Reading side-chain replacements in a minibinder

An isoleucine on one of the target's helices offers its branched, oily side chain among polar neighbours, and both a strand and a helix of the binder reach toward it. The target is a putative nucleic acid-binding protein from Bacteroidota, and the binder is an 81-residue minibinder. All structures and binding outcomes here are computed, so experiments might show something different.

Target sequence: MSNIAIDTNILLYALDDFYPEKQNTAIQIIADKPLFCSQTVSEFANVCLRKWKFPKSKVAELIKTYLQQGIYVPVSEQMIVKAADIMNKYDFQLFDSIIISFALESGCSLLYSEDMNNGQIIEKQLTIVNPFTI

Starting binder sequence: GGRRITVRIIIERDPDDPGYLNVVLVATDDDDGDKEIDRQDYHLKAEKVNPSFVEFLAKQFAPLVSDDDDEVTFEEIRRNN

This is the structural model for those sequences.
Amino acid sequence: MSNIAIDTNILLYALDDFYPEKQNTAIQIIADKPLFCSQTVSEFANVCLRKWKFPKSKVAELIKTYLQQGIYVPVSEQMIVKAADIMNKYDFQLFDSIIISFALESGCSLLYSEDMNNGQIIEKQLTIVNPFTI
Amino acid sequence: GGRRITVRIIIERDPDDPGYLNVVLVATDDDDGDKEIDRQDYHLKAEKVNPSFVEFLAKQFAPLVSDDDDEVTFEEIRRNN
Repeated sequence: MSNIAIDTNILLYALDDFYPEKQNTAIQIIADKPLFCSQTVSEFANVCLRKWKFPKSKVAELIKTYLQQGIYVPVSEQMIVKAADIMNKYDFQLFDSIIISFALESGCSLLYSEDMNNGQIIEKQLTIVNPFTI
Repeated sequence: GGRRITVRIIIERDPDDPGYLNVVLVATDDDDGDKEIDRQDYHLKAEKVNPSFVEFLAKQFAPLVSDDDDEVTFEEIRRNN
């Protein structure tokens, strides 16, 4: 089982031809079948629909495609409770805290994210890494 | 709408970087002189390029280059140097 979780930006950069180096990095991460959750899918879809103006049919195809490639993790009640604790302890935004919580509860050691603090270690278990700094 | 689009996935060994493949996805408009619509270029470890992942690459690229009323055909090409 993969020990790597991903943030929404990984799914977005894989589609973003304007940043070919970041796109290549995202695709290499996705090839390793990383974990992602319902929050990741919801944020991805929202960006595609509202910012990128993709029609619903294309977004639906992309969601199904990602669900076939990666490891989807449903967000449980326990993950939401943990997310509330993480948000308060580390001063993260709620959506980020849900992603961190699912990664912790899934036994991940790595979370790839562009927007969180690169190198931060959460609960002596999860290291947040920005894969796009190079 | 209603174009015939071919998505080609071209896979080629990198002679300068053993263990890696150059993977290129190219979409062409078959009804407009095979004019290139878009492309994606990847440099990937060979062990990552399996049939399931090639299918993923094709499926993520197709909706980016086509509309609902387009006809999309897929072609995989492996090149030897």

That isoleucine is the target's Ile27. Each candidate below makes one replacement in the parent sequence, meaning the best binder so far.

Replacing the binder's leucine 44 with phenylalanine would impair recognition of the target. True?

Prediction: True, recognition is impaired, so leucine stays. On the binder's third strand, Leu44 rests against the target's Gln28. The larger ring also reaches target Ile27, but binder Lys48 loses touch with target Ala31. The extra bulk may gain one contact by disturbing another.

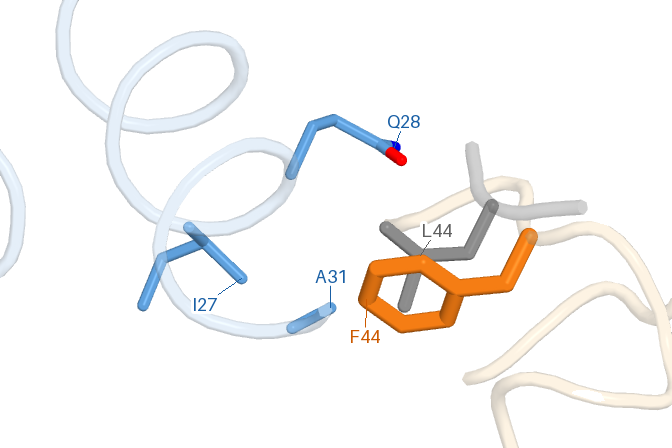
Leucine 44 to phenylalanine, with the old side chain in gray, the new one in orange, and the target's Ile27, Gln28 and Ala31 in blue. Dashes in these pictures mark polar contacts in a single prediction; the text counts only contacts that most of the models share.

Pick the right word for binding after changing the binder's phenylalanine 56 to valine: stronger or weaker?

Prediction: Much weaker, and the parent sequence stands. From the binder's first helix, Phe56 lies against the target's Ile30, Thr65, Tyr66 and Gln69. With valine, the binder cannot be placed reliably on the target. A short, branched side chain probably cannot cover the surface that the ring does.

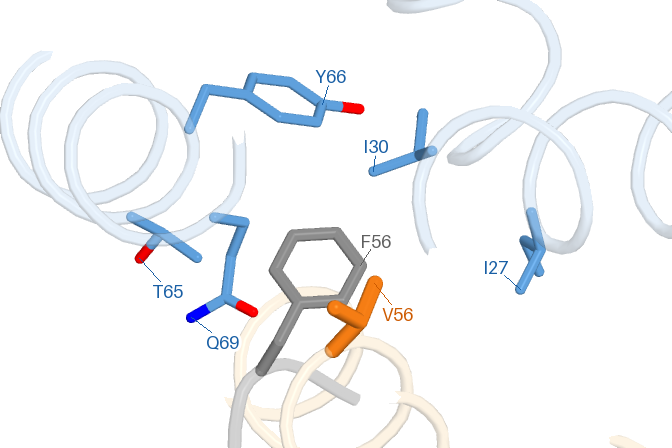
Phenylalanine 56 to valine, beside the target's Ile30, Thr65, Tyr66 and Gln69.

Is the effect on affinity of changing the binder's serine 52 to asparagine positive, negative, or null?

Prediction: Essentially null, so serine is kept. Either residue, on the first helix, only grazes the target's Gln69. Exchanging small polar side chains at the rim seems to matter little.

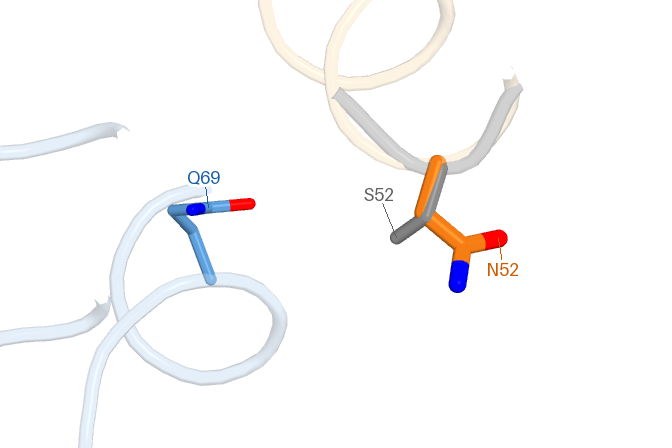
Serine 52 to asparagine, near the target's Gln69.

After changing its tyrosine 42 to glutamine, how well does this binder bind?

Prediction: Probably far less well than before, and the candidate is set aside. Tyr42, on the third strand, lies across the target's Gln23, Asn24 and Ile27, whereas the glutamine candidate has no dependable bound arrangement. Tyrosine offers both a nonpolar face and a polar tip to this mixed surface, but the contacts alone do not establish why glutamine fares badly.

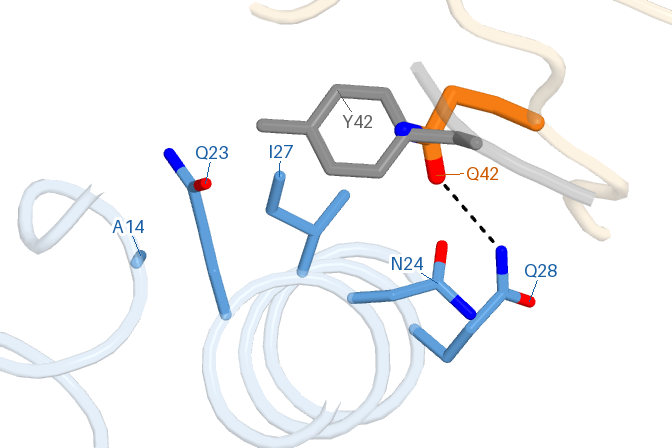
Tyrosine 42 to glutamine, with the target's Gln23, Asn24 and Ile27.

Changing the binder's serine 66 to tryptophan would impair recognition. True?

Prediction: Not true; recognition stays about steady, and serine remains. This loop residue hydrogen-bonds to the target's Lys58 through the backbone, a bond that survives the much larger side chain. Elsewhere, binder Leu44 gains contact with target Ile27, while binder Tyr42 leaves target Asn24 and binder Asp68 loses its hydrogen bond to target Ser57.

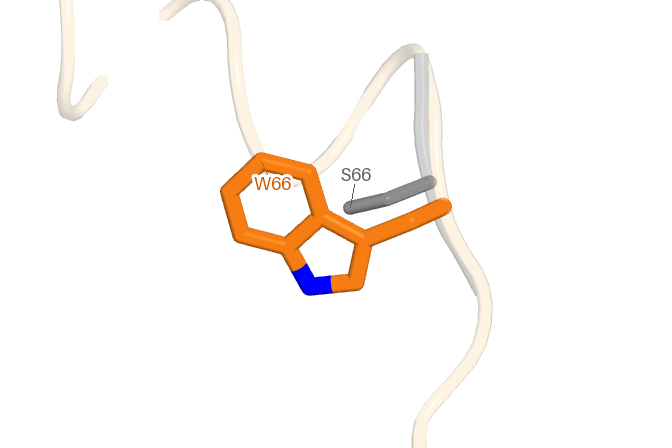
Serine 66 to tryptophan, with no target residue near enough to be drawn.

Stronger or weaker: which describes binding after changing the binder's phenylalanine 56 to glutamine?

Prediction: Weaker by a wide margin, so phenylalanine stays. The ring's fit against the target's Ile30, Thr65, Tyr66 and Gln69 gives way to an uncertain complex. A flexible polar amide is likely a poor substitute for a broad hydrophobic face.

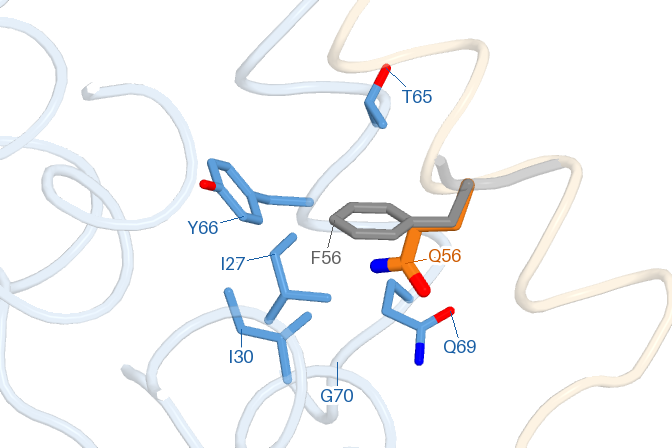
Phenylalanine 56 to glutamine, overlaid on the parent's pose, with the target's Ile30, Thr65, Tyr66 and Gln69.

Does changing the binder's leucine 44 to serine have a positive, negative, or null effect on affinity?

Prediction: Negative, and the replacement is dropped. Leucine leans on the target's Gln28, but serine leaves the binder without a convincing placement. Even a polar residue like glutamine has a hydrocarbon stem, which serine may be too small and polar to cover.

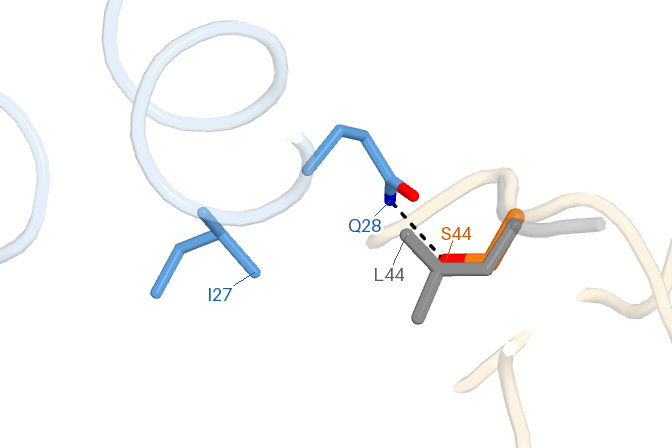
Leucine 44 to serine, beside the target's Ile27 and Gln28.

How well does the binder bind after changing its tyrosine 42 to serine?

Prediction: Probably about as well as before, and the parent sequence is retained. Serine merely brushes the target's Asn24 and Ile27, where tyrosine sits snugly. Binder Leu44 now reaches target Ile27, and binder Ser66 loses its backbone bond to target Lys58. The leucine may compensate for the missing ring. In any case, ring loss alone cannot explain the glutamine result at this position.

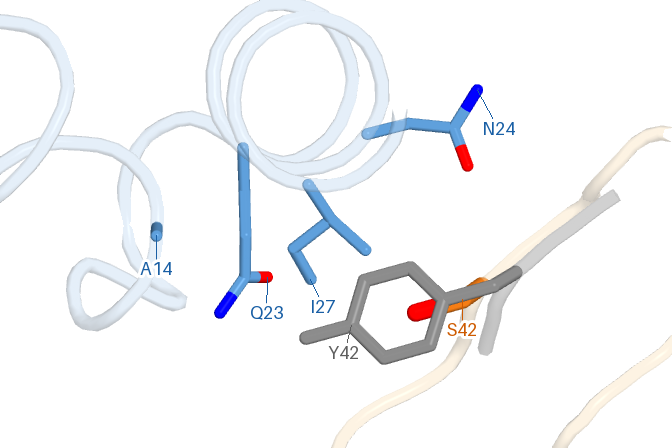
Tyrosine 42 to serine, with the target's Ala14, Gln23, Asn24 and Ile27.

Changing the binder's lysine 48 to serine would impair recognition of the target. True?

Prediction: Not true; recognition improves greatly, and this candidate becomes the parent sequence. From its loop, Lys48 forms a salt bridge with the target's Asp32, touches its Ala31 and hydrogen-bonds to the backbone of its Gln28. Serine trades these for a hydrogen bond of its own to Gln28.

The neighbours adjust too. Binder Lys45 settles against target Gln28 and makes a backbone hydrogen bond with it, while binder His43 gives up its bond to that residue. Binder Leu44 gains target Ile27, and binder Lys59 lets go of target Thr65 and Gln68. A plausible reading is that the short side chain lets the end of the strand seat better, which outweighs the lost salt bridge.

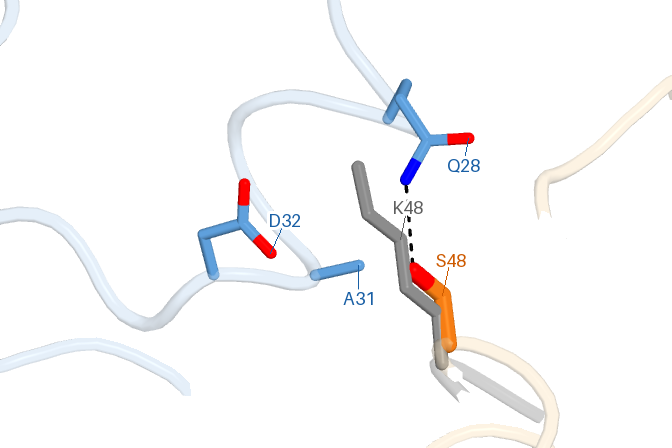
Lysine 48 to serine, with the target's Gln28, Ala31 and Asp32.

With Ser48 in place, is binding stronger or weaker after changing the binder's phenylalanine 56 to methionine?

Prediction: Far weaker, so Phe56 is kept. No reliable complex emerges once the ring is taken from the patch around the target's Ile30 and Tyr66. Methionine is hydrophobic and fairly large, so, taken with valine and glutamine, it suggests that the flat, rigid shape matters as well as oiliness.

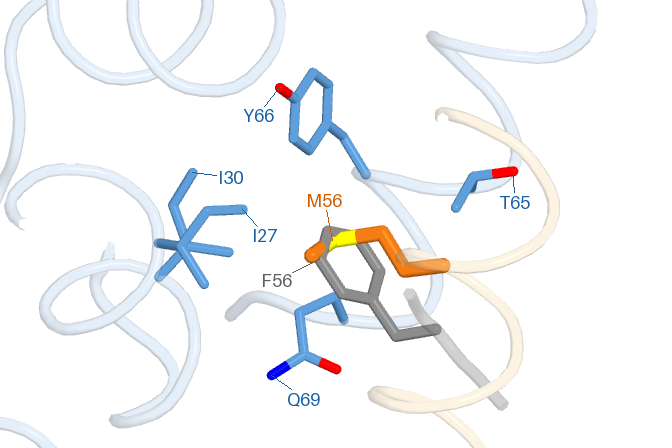
Phenylalanine 56 to methionine, facing the target's Ile30, Thr65, Tyr66 and Gln69.

Positive, negative, or null: what does changing the binder's histidine 43 to tyrosine do to affinity?

Prediction: About null, and histidine stays. Both residues make the same backbone hydrogen bond from the third strand to the target's Asn24. A main-chain contact presumably asks little of the side chain.

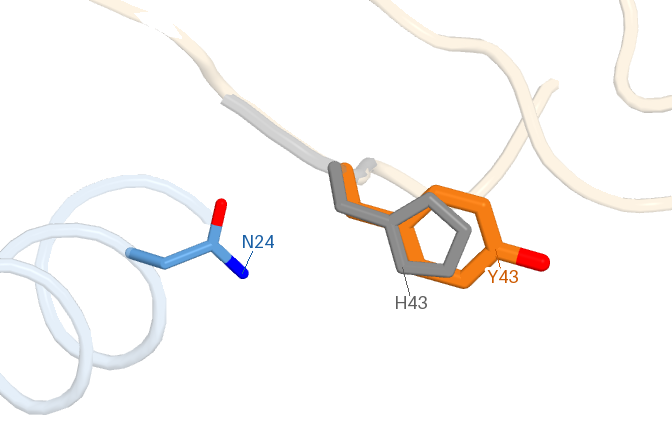
Histidine 43 to tyrosine, next to the target's Asn24.

After changing its phenylalanine 53 to glutamate, how well does this binder bind?

Prediction: Probably much less well, so the parent sequence holds. Phe53 extends from the first helix onto the target's Ile27, Ala31 and Gln69, and with glutamate the docking becomes uncertain. The likely cost is twofold: hydrophobic contact is removed, and a charge that prefers water faces a largely nonpolar surface.

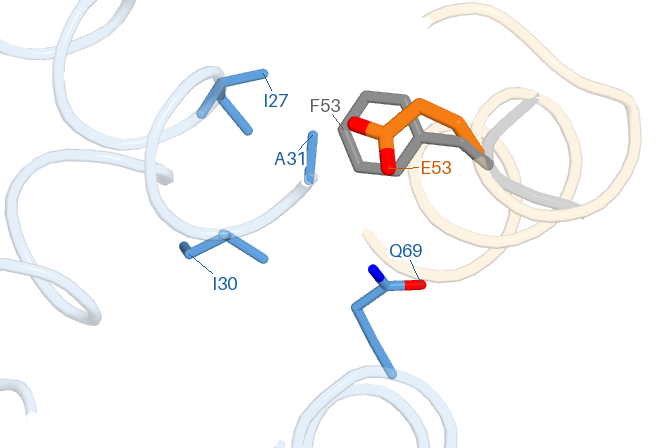
Phenylalanine 53 to glutamate, overlaid on the parent's pose, with the target's Ile27, Ile30, Ala31 and Gln69.

Changing the binder's leucine 64 to methionine would impair recognition. True?

Prediction: Not true; recognition is roughly unchanged, and leucine remains. On the first helix, either side chain nestles against the target's Leu15 and Phe54, which appear to accept hydrophobic partners of similar size. Binder Lys59 regains target Thr65 and Gln68, while binder Gln60 loses contact with target Leu15 and a hydrogen bond to target Tyr66.

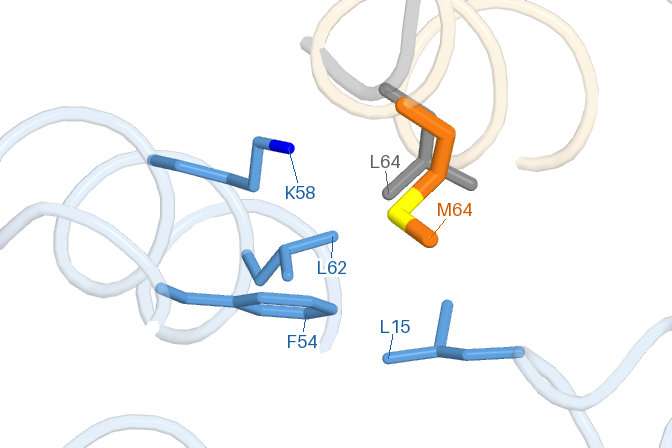
Leucine 64 to methionine, among the target's Leu15, Phe54, Lys58 and Leu62.

Pick the word for binding after changing the binder's leucine 44 to glycine: stronger or weaker?

Prediction: Much weaker, and the replacement is not carried forward. In this parent, Leu44 covers the target's Ile27 and Gln28, whereas the glycine candidate has no well-defined position on the target. Glycine removes the side chain entirely, and its flexibility may also loosen the strand.

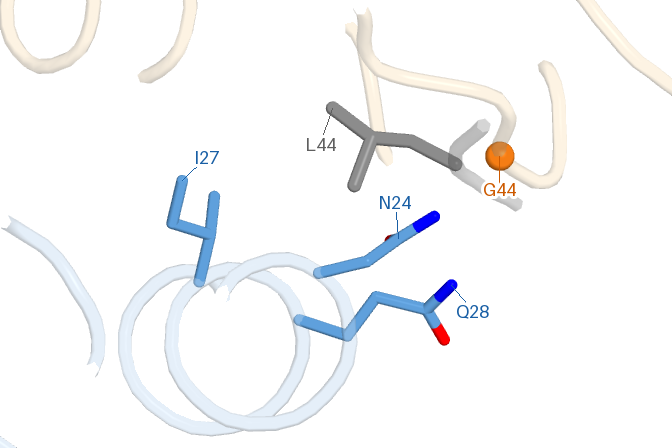
Leucine 44 to glycine, with the target's Asn24, Ile27 and Gln28.

Is the effect on affinity of changing the binder's leucine 57 to proline positive, negative, or null?

Prediction: Strongly negative, so leucine is kept. Leu57 presses on the target's Ile27 from within the first helix, and proline yields no trustworthy complex. Proline lacks the backbone amide hydrogen that a helix uses, so it may also distort the segment carrying the binder's Phe53 and Phe56.

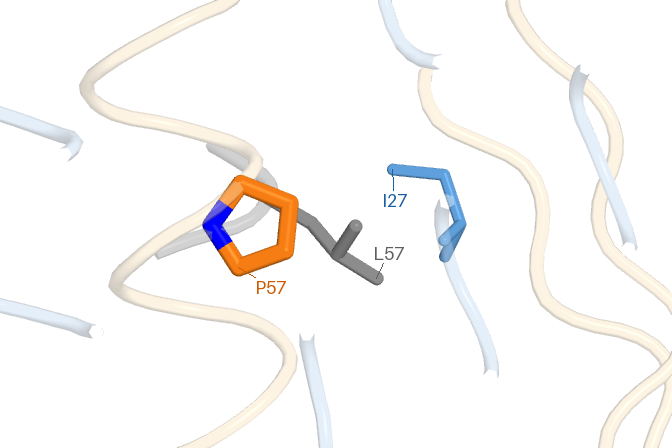
Leucine 57 to proline, overlaid on the parent's pose, beside the target's Ile27.

How well does the binder bind after changing its tyrosine 42 to valine?

Prediction: Probably far less well than before, and tyrosine stays. In this parent, Tyr42 hydrogen-bonds to the target's Gln23 while lying against that residue, Asn24 and Ile27. With valine, the bound arrangement is unresolved. The contacts do not explain why valine and glutamine fare badly when serine, tried in the earlier parent, is tolerated.

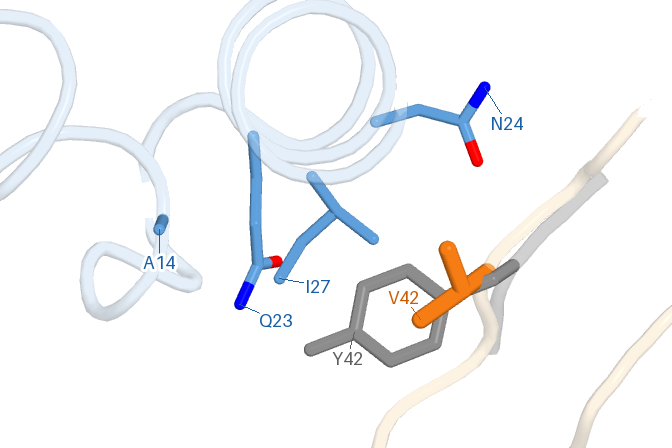
Tyrosine 42 to valine, overlaid on the parent's pose, with the target's Gln23, Asn24 and Ile27.

Changing the binder's proline 63 to isoleucine would impair recognition of the target. True?

Prediction: Not true; recognition improves greatly, and the replacement is carried forward. Late in the first helix, Pro63 touches the target's Leu62 and makes a backbone hydrogen bond to its Lys58. Isoleucine keeps both and also lies against target Lys58 and Glu61. Binder Phe53 now reaches target Ile30, and binder Gln60 meets target Leu62 and hydrogen-bonds to target Thr65. The larger hydrophobic side chain probably fills the space better, and removing proline may help the whole helix seat.

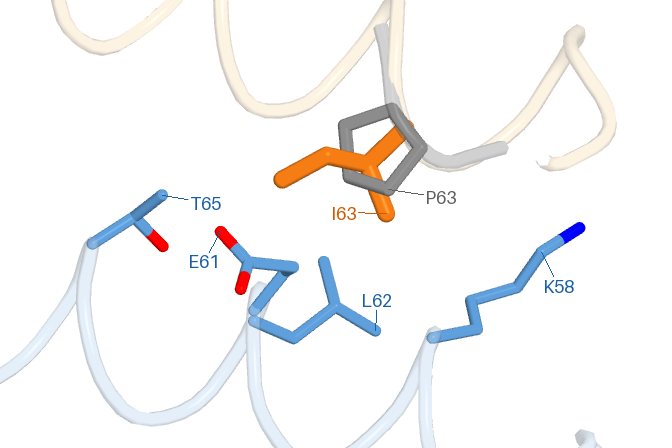
Proline 63 to isoleucine, with the target's Lys58, Glu61, Leu62 and Thr65.

The best design overall combines lysine 48 to serine with proline 63 to isoleucine. It is predicted to bind far better than the starting binder, and its interface is modelled with confidence.

Final binder sequence: GGRRITVRIIIERDPDDPGYLNVVLVATDDDDGDKEIDRQDYHLKAESVNPSFVEFLAKQFAILVSDDDDEVTFEEIRRNN

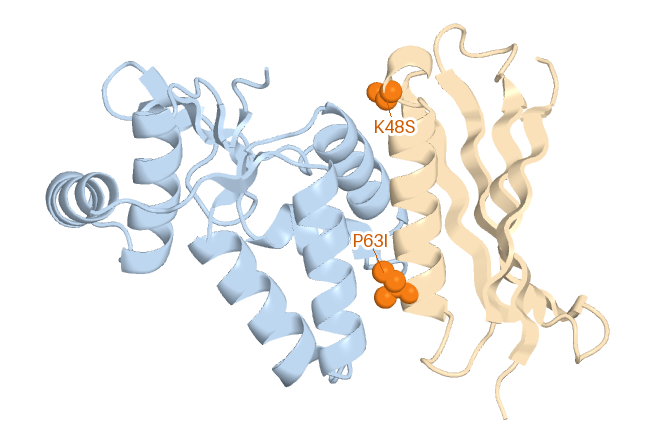
The whole final complex, with the target in pale blue, the binder in pale orange, and the replaced side chains, Ser48 and Ile63, as orange spheres.

Against this target, the predictions favor a binder helix that presents a hydrophobic face to the region around the target's Ile27, Ile30 and Tyr66. That means phenylalanine at binder position 56, where every alternative tried does much worse, flanked by Phe53 and Leu57, each tested only against a drastic replacement. Farther along, they favor isoleucine over proline at binder position 63, facing target Lys58, Glu61 and Leu62, and accept leucine or methionine at 64, facing target Leu15 and Phe54.

On the binder's strand and loop, they favor leucine at 44 over the larger and smaller residues tried, and a small hydrogen-bonding serine over lysine at 48, both meeting target Gln28. Tyrosine suits binder position 42, with serine tolerated in the starting background. Binder positions 43, 52 and 66, where contact is marginal or through the backbone, appear more forgiving. The replacements to avoid are those that remove the ring at 56, put glutamate at 53 or proline at 57, shrink or enlarge the leucine at 44, or place glutamine or valine at 42.